# Refining a minibinder against an aldehyde dehydrogenase domain

The target is an aldehyde dehydrogenase domain-containing protein from a protostome. Its binding site is a β-strand near the end of the chain, together with the neighboring helices and loops.

Target sequence: MSGNVEEIPVVIGCSELKTKDVRYQVMPHNHSHKIAKFYYADKEMIEKAIQVSVATQKEWECSTPIEERIRIWNTAACMMADQYRYELNAATMLGQSKTVIQAEIDSAAELVDFFKFNSYFAKEALKYQPISENPCSTLNSMRYRGLEGFIAAISPFNFTAIGGNLAFTPALMGNSVIWKPSDTAVLSNWIIFKICREAGVPPGVVNFVPADGPVFGDTITASPYLAGINFTGSVP

Starting binder: RVYVFIRFRDNKFYIYLRDDNGNIYKIVMDRKSISREQLRELVRRILEFEGTFEDMLEMIKEFFRKAKKSS

Here is the predicted structure of the unmutated complex.
């Protein structure tokens, strides 16, 4: 088990950025034990991420056919299931005080399933030309074509796979995404981000933007380019 | 778990909610029915929400009912 503290930049397009607003992810039962160092983006950086996301969305949808996107997502799924499986599960265990079994359910296995399911359904949607726009499922609701503008993906606290799915499922469907990870899952989400970039997701398609929740929310809702918000609510 | 997707298209927004069973519920609202400040408040309430799917759905409906009366 290497590395005491992973350093995680804000990622906007090709740029990896560090700000003066330094944050730490700590072990939940031992707050003196840091597992990651990361940075909050300010309003100006979030606005830059919006500019990059809008420009990237047009290129992403037009230049990368759905079949190639499916190949990338399947590659990422394989990397999560094999090469990076234990690193991802370990980050989930340490960052969220989860057992090996709980981490497997929340991270590697669940996210691999999301990526494979979403790729399969995207491929099935290709076989049928829409006779009418029938908004029946989440996949149908997002439409096969990407939305002009950007999607804001806001991760819940204390989950790994859900965060990855919120960010990368819209990207598979041709959207650009600004991803705000949760402070309590930033390390595992960062590992997902890196895996997906290594698998072939181009810079700017998903931007990794930790930020203060109110600052992020205010900034994205003020933008005329906001195409959607993807998030979850908690259930007791 | 409740998955929420808010889509902004034309002069409307669409709120999609998915419950634990995979059922999808759709609410369609005119963009003019709430201000930008009210939209930020709605997003905040959904992000901070603790309760059942039915409780969240009712909270969203009440939010729009109150916004309609105040306009």
């Amino acid at each position: 088990m290497s590395g005491n503290v992973e350093e995680i930049p804000v990622v906007i397009g090709c740029s990896e950025l560090k700000t003066k607003d330094v944050r730490y992810q700590v072990m939940p039962h031992n707050h003196s034990h840091k597992i990651a160092k990361f940075y909050y983006a300010d309003k100006e950086m979030i606005e830059k991420a919006i500019q990059v996301s809008v420009a990237t969305q047009k290129e992403w949808e037009c230049s990368t056919p759905i079949e190639e996107r499916i190949r990338i997502w399947n590659t990422a799924a394989c990397m999560m299931a094999d090469q990076y499986r234990y690193e991802l599960n370990a980050a989930t265990m340490l960052g969220q005080s989860k057992t090996v079994i709980q981490a497997e359910i929340d991270s590697a296995a669940e996210l691999v399933d999301f990526f494979k399911f979403n790729s399969y359904f995207a491929k099935e949607a290709l076989k049928y030309q829409p006779i009418s726009e029938n908004p029946c499922s989440t996949l149908n609701s997002m439409r096969y074509r990407g939305l002009e503008g950007f999607i804001a993906a806001i991760s819940p606290f204390n989950f790994t796979a859900i965060g990855g799915n919120l960010a990368f499922t819209p990207a598979l469907m041709g959207n650009s995404v600004i991803w705000k990870p949760s402070d309590t899952a930033v390390l595992s989400n960062w590992i997902i981000f890196k895996i997906c970039r290594e698998a072939g997701v181009p810079p700017g398609v998903v931007n990794f933007v930790p930020a203060d929740g109110p600052v992020f929310g205010d900034t994205i809702t003020a933008s005329p380019y906001l195409a959607g918000i993807n998030f979850t609510g908690s259930v007791p | 778990r409740v998955y929420v997707f808010i889509r902004f298209r034309d002069n409307k927004f669409y709120i999609y909610l998915r419950d634990d069973n995979g059922n999808i519920y759709k609410i369609v609202m005119d963009r003019k029915s709430i201000s930008r400040e009210q939209l930020r408040e709605l997003v905040r309430r959904i992000l901070e929400f603790e309760g059942t799917f039915e409780d969240m759905l009712e909270m969203i409906k009440e939010f729009f009912r109150k916004a309609k009366k105040s306009s």

All structures here are computer models, and all binding outcomes are predictions drawn from them, not measurements.

The binder has 71 residues, so every residue numbered above that belongs to the target. Its first strand pairs with target residues A227 to G233 through backbone hydrogen bonds from V2, V4, I6 and F8. Its helix lies alongside, with R36 and R40 near D218, T221 and A222, and I46 and L47 against F231. Each trial modifies the best design so far, called the incumbent.

## The paired strand

The predicted affinity of the Y3I + R7T + R36M variant comes out about even with the start. I3 only grazes the target where Y3 rested on I162 and T232. T7 trades contact with L147 for a hydrogen bond to the A227 backbone, while M36 keeps T221 but loses A222. Gains and losses may cancel, and the start remains the incumbent.

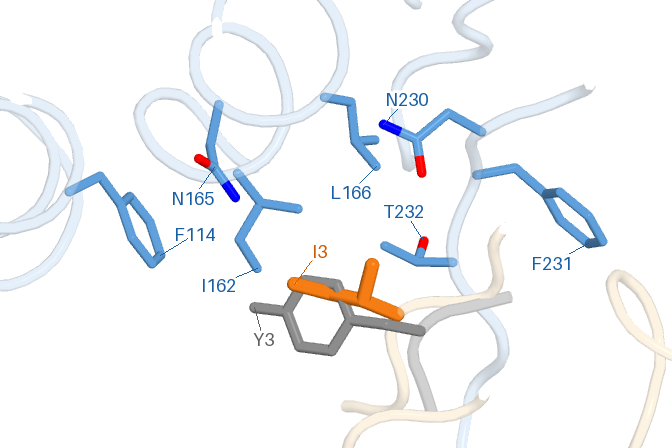
Y3I near target I162, N230 and T232, with the old side chain gray, the new one orange and target residues blue. These views use one predicted model apiece and draw its polar contacts as dashes; the text counts only contacts that most of the models share.

The predicted consequence of V4Y is weakened binding. V4 hydrogen-bonds to the F231 backbone and packs against that residue, whereas the variant has no reliable pose. Tyrosine may be too bulky for a spot that suits a compact, strand-favoring valine.

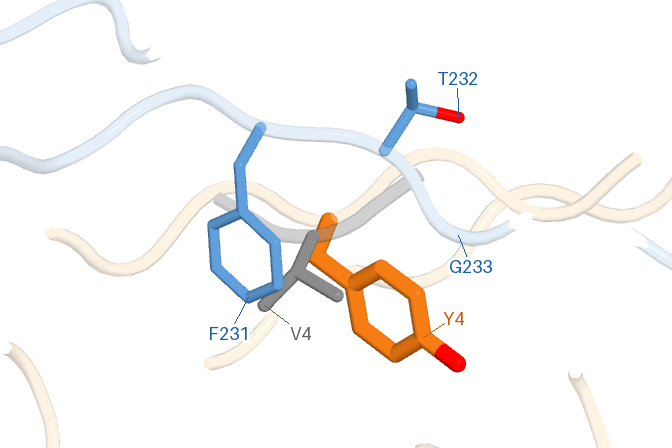
V4Y beside target F231, T232 and G233.

On this prediction, I6F + F8V + F49Q would make binding much weaker. The trial alters two strand-pairing residues, I6 against F231 and F8 against L226 through I229, as well as F49, which hydrogen-bonds to S234. With no dependable model of the complex, no single change can be blamed.

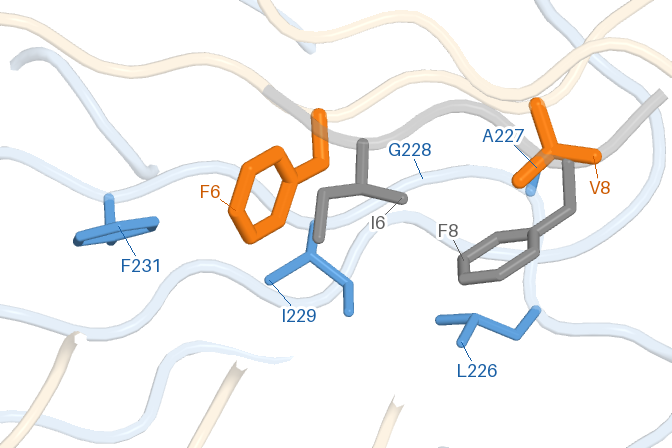
I6F and F8V along target L226 to I229 and F231.

F5Y leaves the design a much stronger predicted binder, and it becomes the incumbent. F5 touches I151, G228, I229 and N230, while Y5 packs only on N230. Its neighbors rearrange, however: R7 now lies against I151 and hydrogen-bonds to the I229 backbone, I6 moves from F231 to I229, and F8 loses G228 and I229. The added hydroxyl plausibly favors a ring position beside polar N230, making room for arginine. A change can thus act through its neighbors.

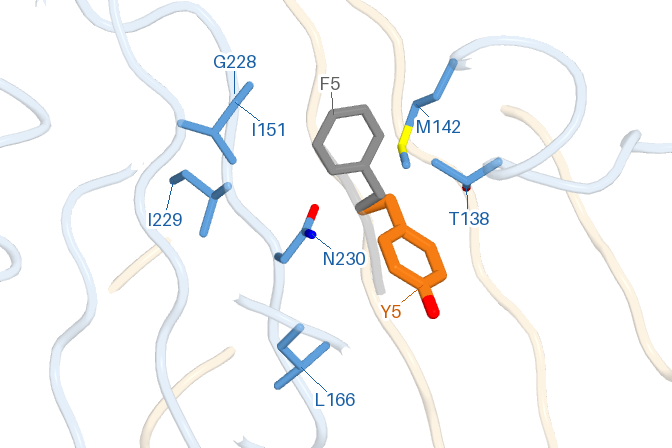
F5Y among target I151, G228, I229 and N230.

If we introduce V4M + V43N + T52M, we see much looser predicted binding and no trustworthy pose. V4 packs on F231, helix residue V43 sits on T221 and I229, and T52 merely brushes V235 and P236. A longer chain at 4 or a polar amide at 43 could each upset hydrophobic packing, but their effects cannot be separated.

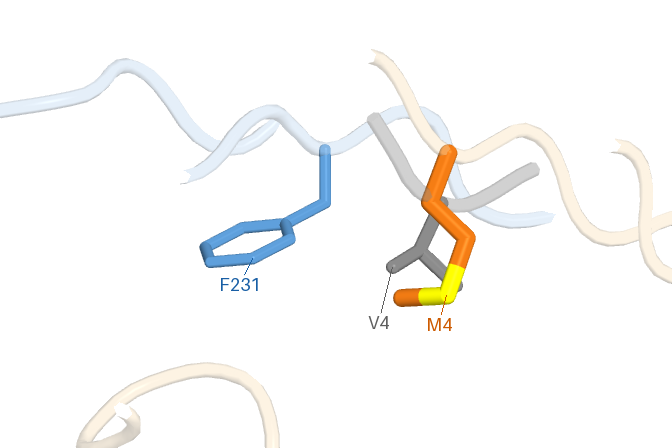
V4M next to target F231.

## The strand's ends and the surrounding surface

Set against the incumbent, the R9E + K26E + R36K variant comes out far behind in predicted affinity. E9 retains little of R9's contact with L147. K36 loses both the packing and the backbone hydrogen bond that R36 makes with A222, perhaps because lysine is shorter and lacks the broad guanidinium group. Position 26 has no stable target contact either way.

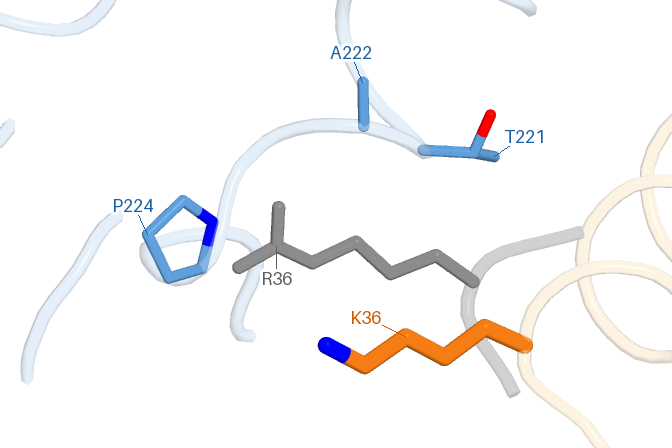
R36K near target T221, A222 and P224.

The expected consequence of Y3G + R9E + Y25R is greatly weakened binding. G3 gives up the packing on T232, E9 leaves L147, and position 25 stays clear of the target. The binder shifts, and R7 loses I151 and its hydrogen bonds to I229 and N230. Glycine may loosen the strand, though R9E, shared with the previous trial, is also a suspect.

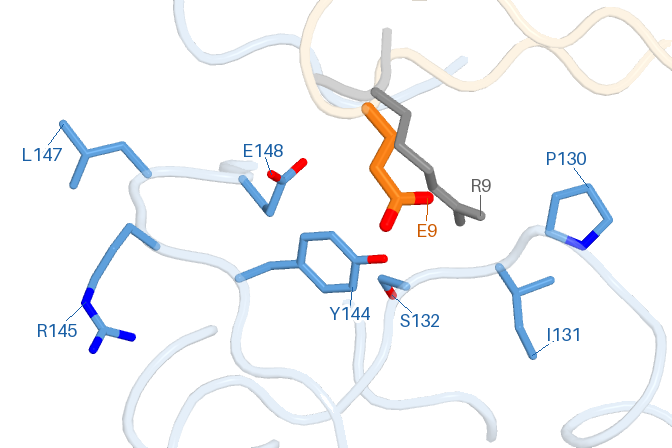
R9E near target R145, L147 and E148.

On this prediction, R18E would make binding weaker. Neither residue, on the binder's second strand, touches the target consistently, so direct contacts do not explain the result. The charge reversal might matter at longer range or within the binder itself.

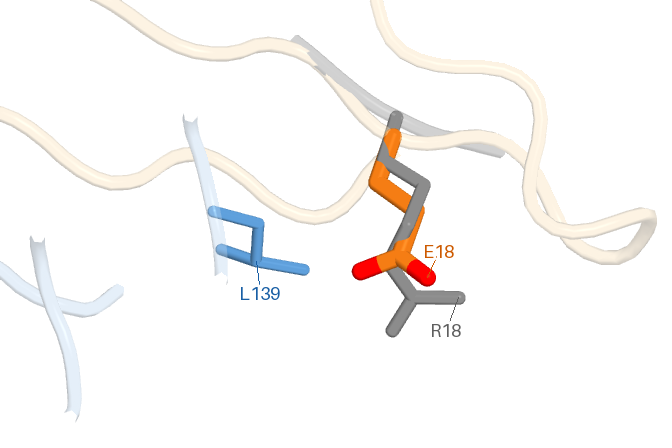
R18E with target L139.

V4S + F8Y + F49Y leaves the design a far weaker predicted binder, without a reliable pose. Serine removes hydrophobic bulk from beside F231, and Y8 adds a hydroxyl to a ring that rests on L226 and A227. F49 has no lasting target contact in the incumbent. Every replacement of V4 has now fared poorly, although only tyrosine is tested alone.

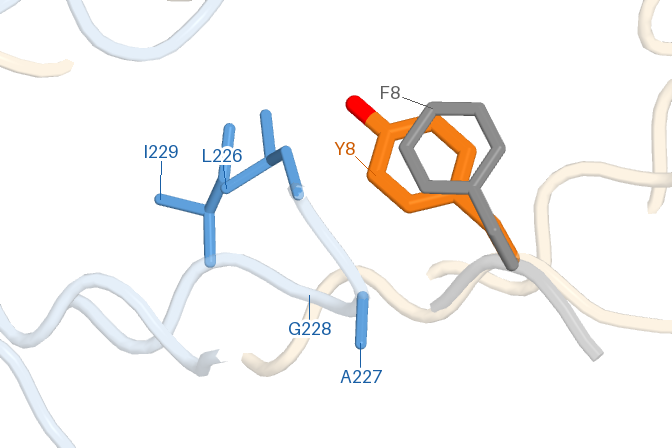
F8Y beside target L226, A227, G228 and I229.

If we introduce R1G, the model gives looser binding. R1 lies across F159, I162 and T232, while G1 only skims G233 and V235, and R36 also loses its packing on A222. Arginine's long side chain probably serves to cover this largely hydrophobic patch, which glycine cannot do.

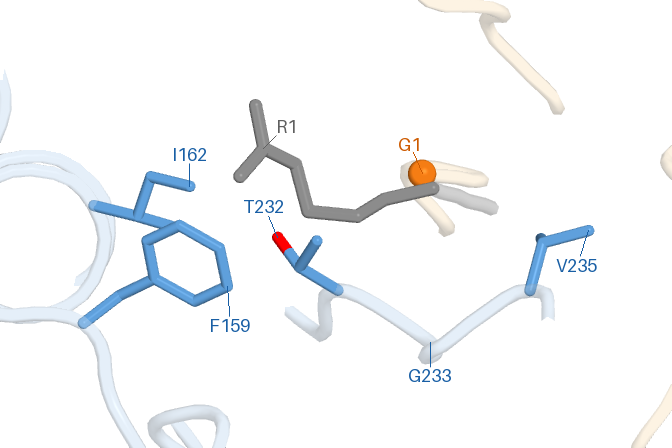
R1G near target F159, I162, T232 and V235.

## The helix and the strand beside it

The computed affinity of the R36H variant comes out behind the incumbent's. Histidine still packs on A222, adds contact with T221, and moves the backbone hydrogen bond from A222 to T221. The contacts give no clear reason for the decline, though a short, rigid ring may fit these carbonyls less well than a flexible chain.

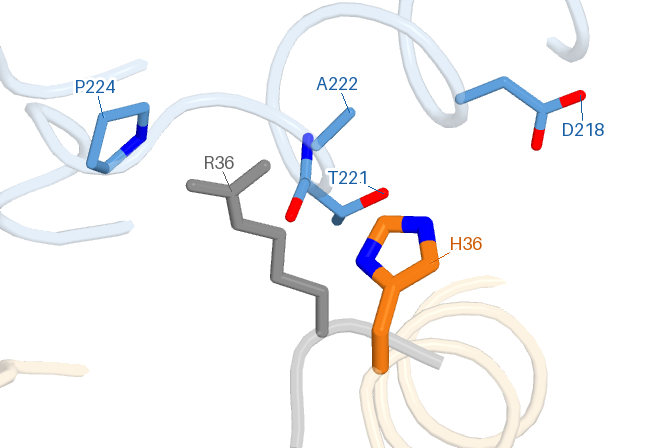
R36H beside target D218, T221 and A222.

The predicted consequence of Y3E is roughly preserved binding, and the incumbent stays. Y3 packs on T232, whereas E3 hardly reaches it or F231. Together with the earlier isoleucine variant, this suggests that the aromatic ring contributes little.

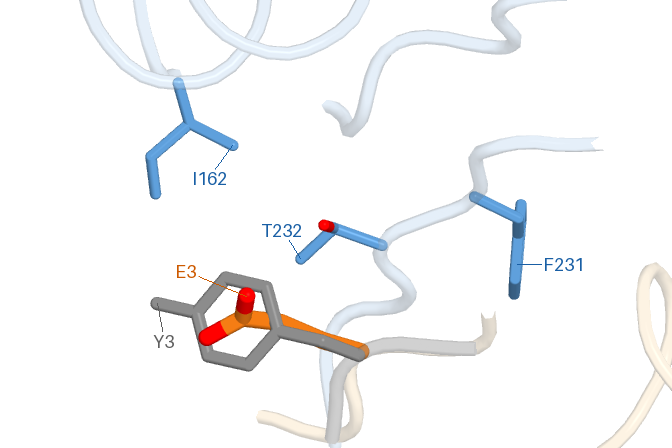
Y3E near target I162, F231 and T232.

On this prediction, V2N + I46M + L47W would make binding much weaker. N2 keeps the backbone bond to G233 and M46 still meets F231, but W47 holds only I154, where L47 also touches F231. Elsewhere, R7 loses its bond to I229, R1 leaves T232 and L39 leaves T221. The large indole may displace the helix, although the other changes could contribute.

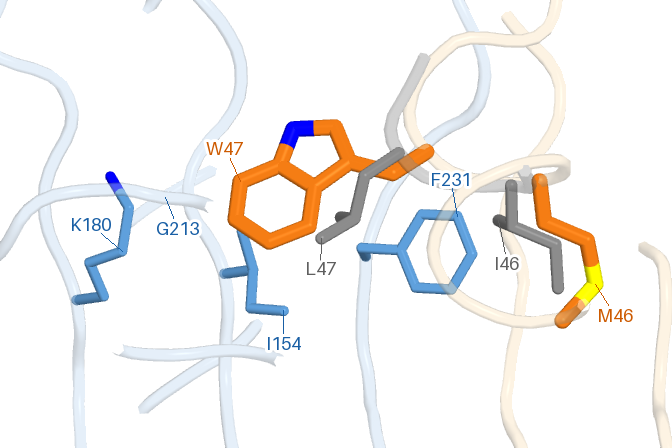
L47W and I46M around target I154 and F231.

V2I + F8L + R36Q leaves the design a stronger predicted binder, and all three changes pass into the new incumbent. I2 maintains the backbone bond to G233. L8 reproduces F8's packing on L226 and A227 and its backbone bond to A227, so a ring appears unnecessary there. Q36 stays against A222 and hydrogen-bonds to the backbones of both T221 and A222, a role suited to an amide on a flexible chain. R9 also gains contact with M142. None of the changes is tested alone, so the credit belongs to the set.

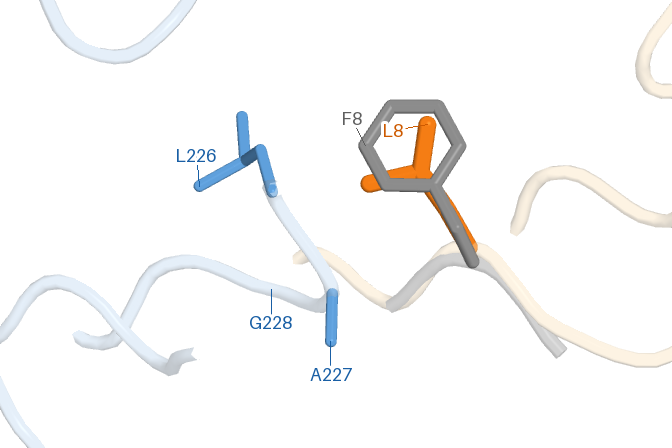
F8L against target L226, A227 and G228.

## The middle of the strand and its flanks

If we introduce R7F, we see far looser predicted binding. R7 packs on I151 and hydrogen-bonds to N230 and the I229 backbone, while F7 only lies against L147. A phenyl ring cannot donate those hydrogen bonds, which likely explains much of the loss.

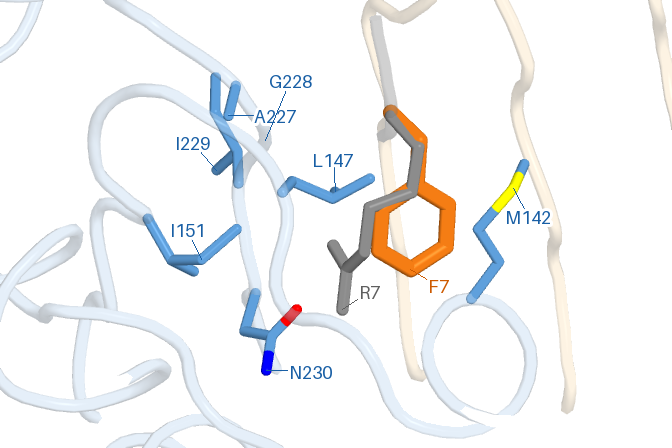
R7F among target L147, I151, I229 and N230.

The I2V + R7K + L39A variant comes out far behind the incumbent in predicted affinity, and its pose is uncertain. Valine restores the starting residue opposite G233, and alanine shortens the helix side chain that packs on T221. Lysine keeps the charge at 7 but may be unable to bridge I229 and N230 as arginine does. The individual effects remain unresolved.

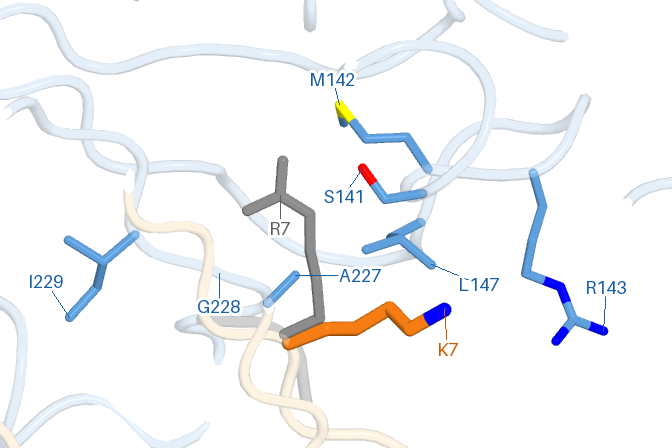
R7K near target L147, A227 and I229.

## The interface as a whole

The best design overall carries V2I + F5Y + F8L + R36Q. It has a confidently modeled interface and is predicted to bind far better than the start.

Final binder: RIYVYIRLRDNKFYIYLRDDNGNIYKIVMDRKSISQEQLRELVRRILEFEGTFEDMLEMIKEFFRKAKKSS

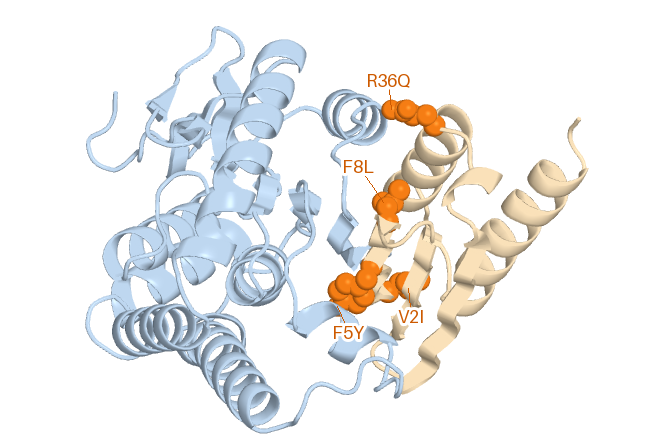
The final complex, with the target pale blue, the binder pale orange and the side chains that differ from the start as orange spheres.

The predictions favor a binder that pairs with the target's strand through the backbones of positions 2, 4, 6 and 8, with compact hydrophobic side chains there, especially valine at 4 against F231. The clearest preference is tyrosine at 5 beside N230, together with arginine at 7 reaching I151, I229 and N230. Threonine at 7 is tolerated in a combination on the starting design, so arginine's value may depend on Y5. A long side chain at 1 covers F159 and I162, while position 3 accepts quite different residues.

On the helix, the favored design offers a flexible hydrogen-bond donor at 36 to the T221 and A222 backbones, and R40 forms a salt bridge with D218. Aliphatic residues at 39, 43, 46 and 47 cover T221, I229, F231 and I154, although their replacements are tested only in combinations.

The models argue against glycine at 1, tyrosine at 4, phenylalanine at 7, glutamate at 18 and histidine at 36. Less directly, they also discourage glutamate at 9 and bulky or polar replacements in the hydrophobic packing around F231 and I229.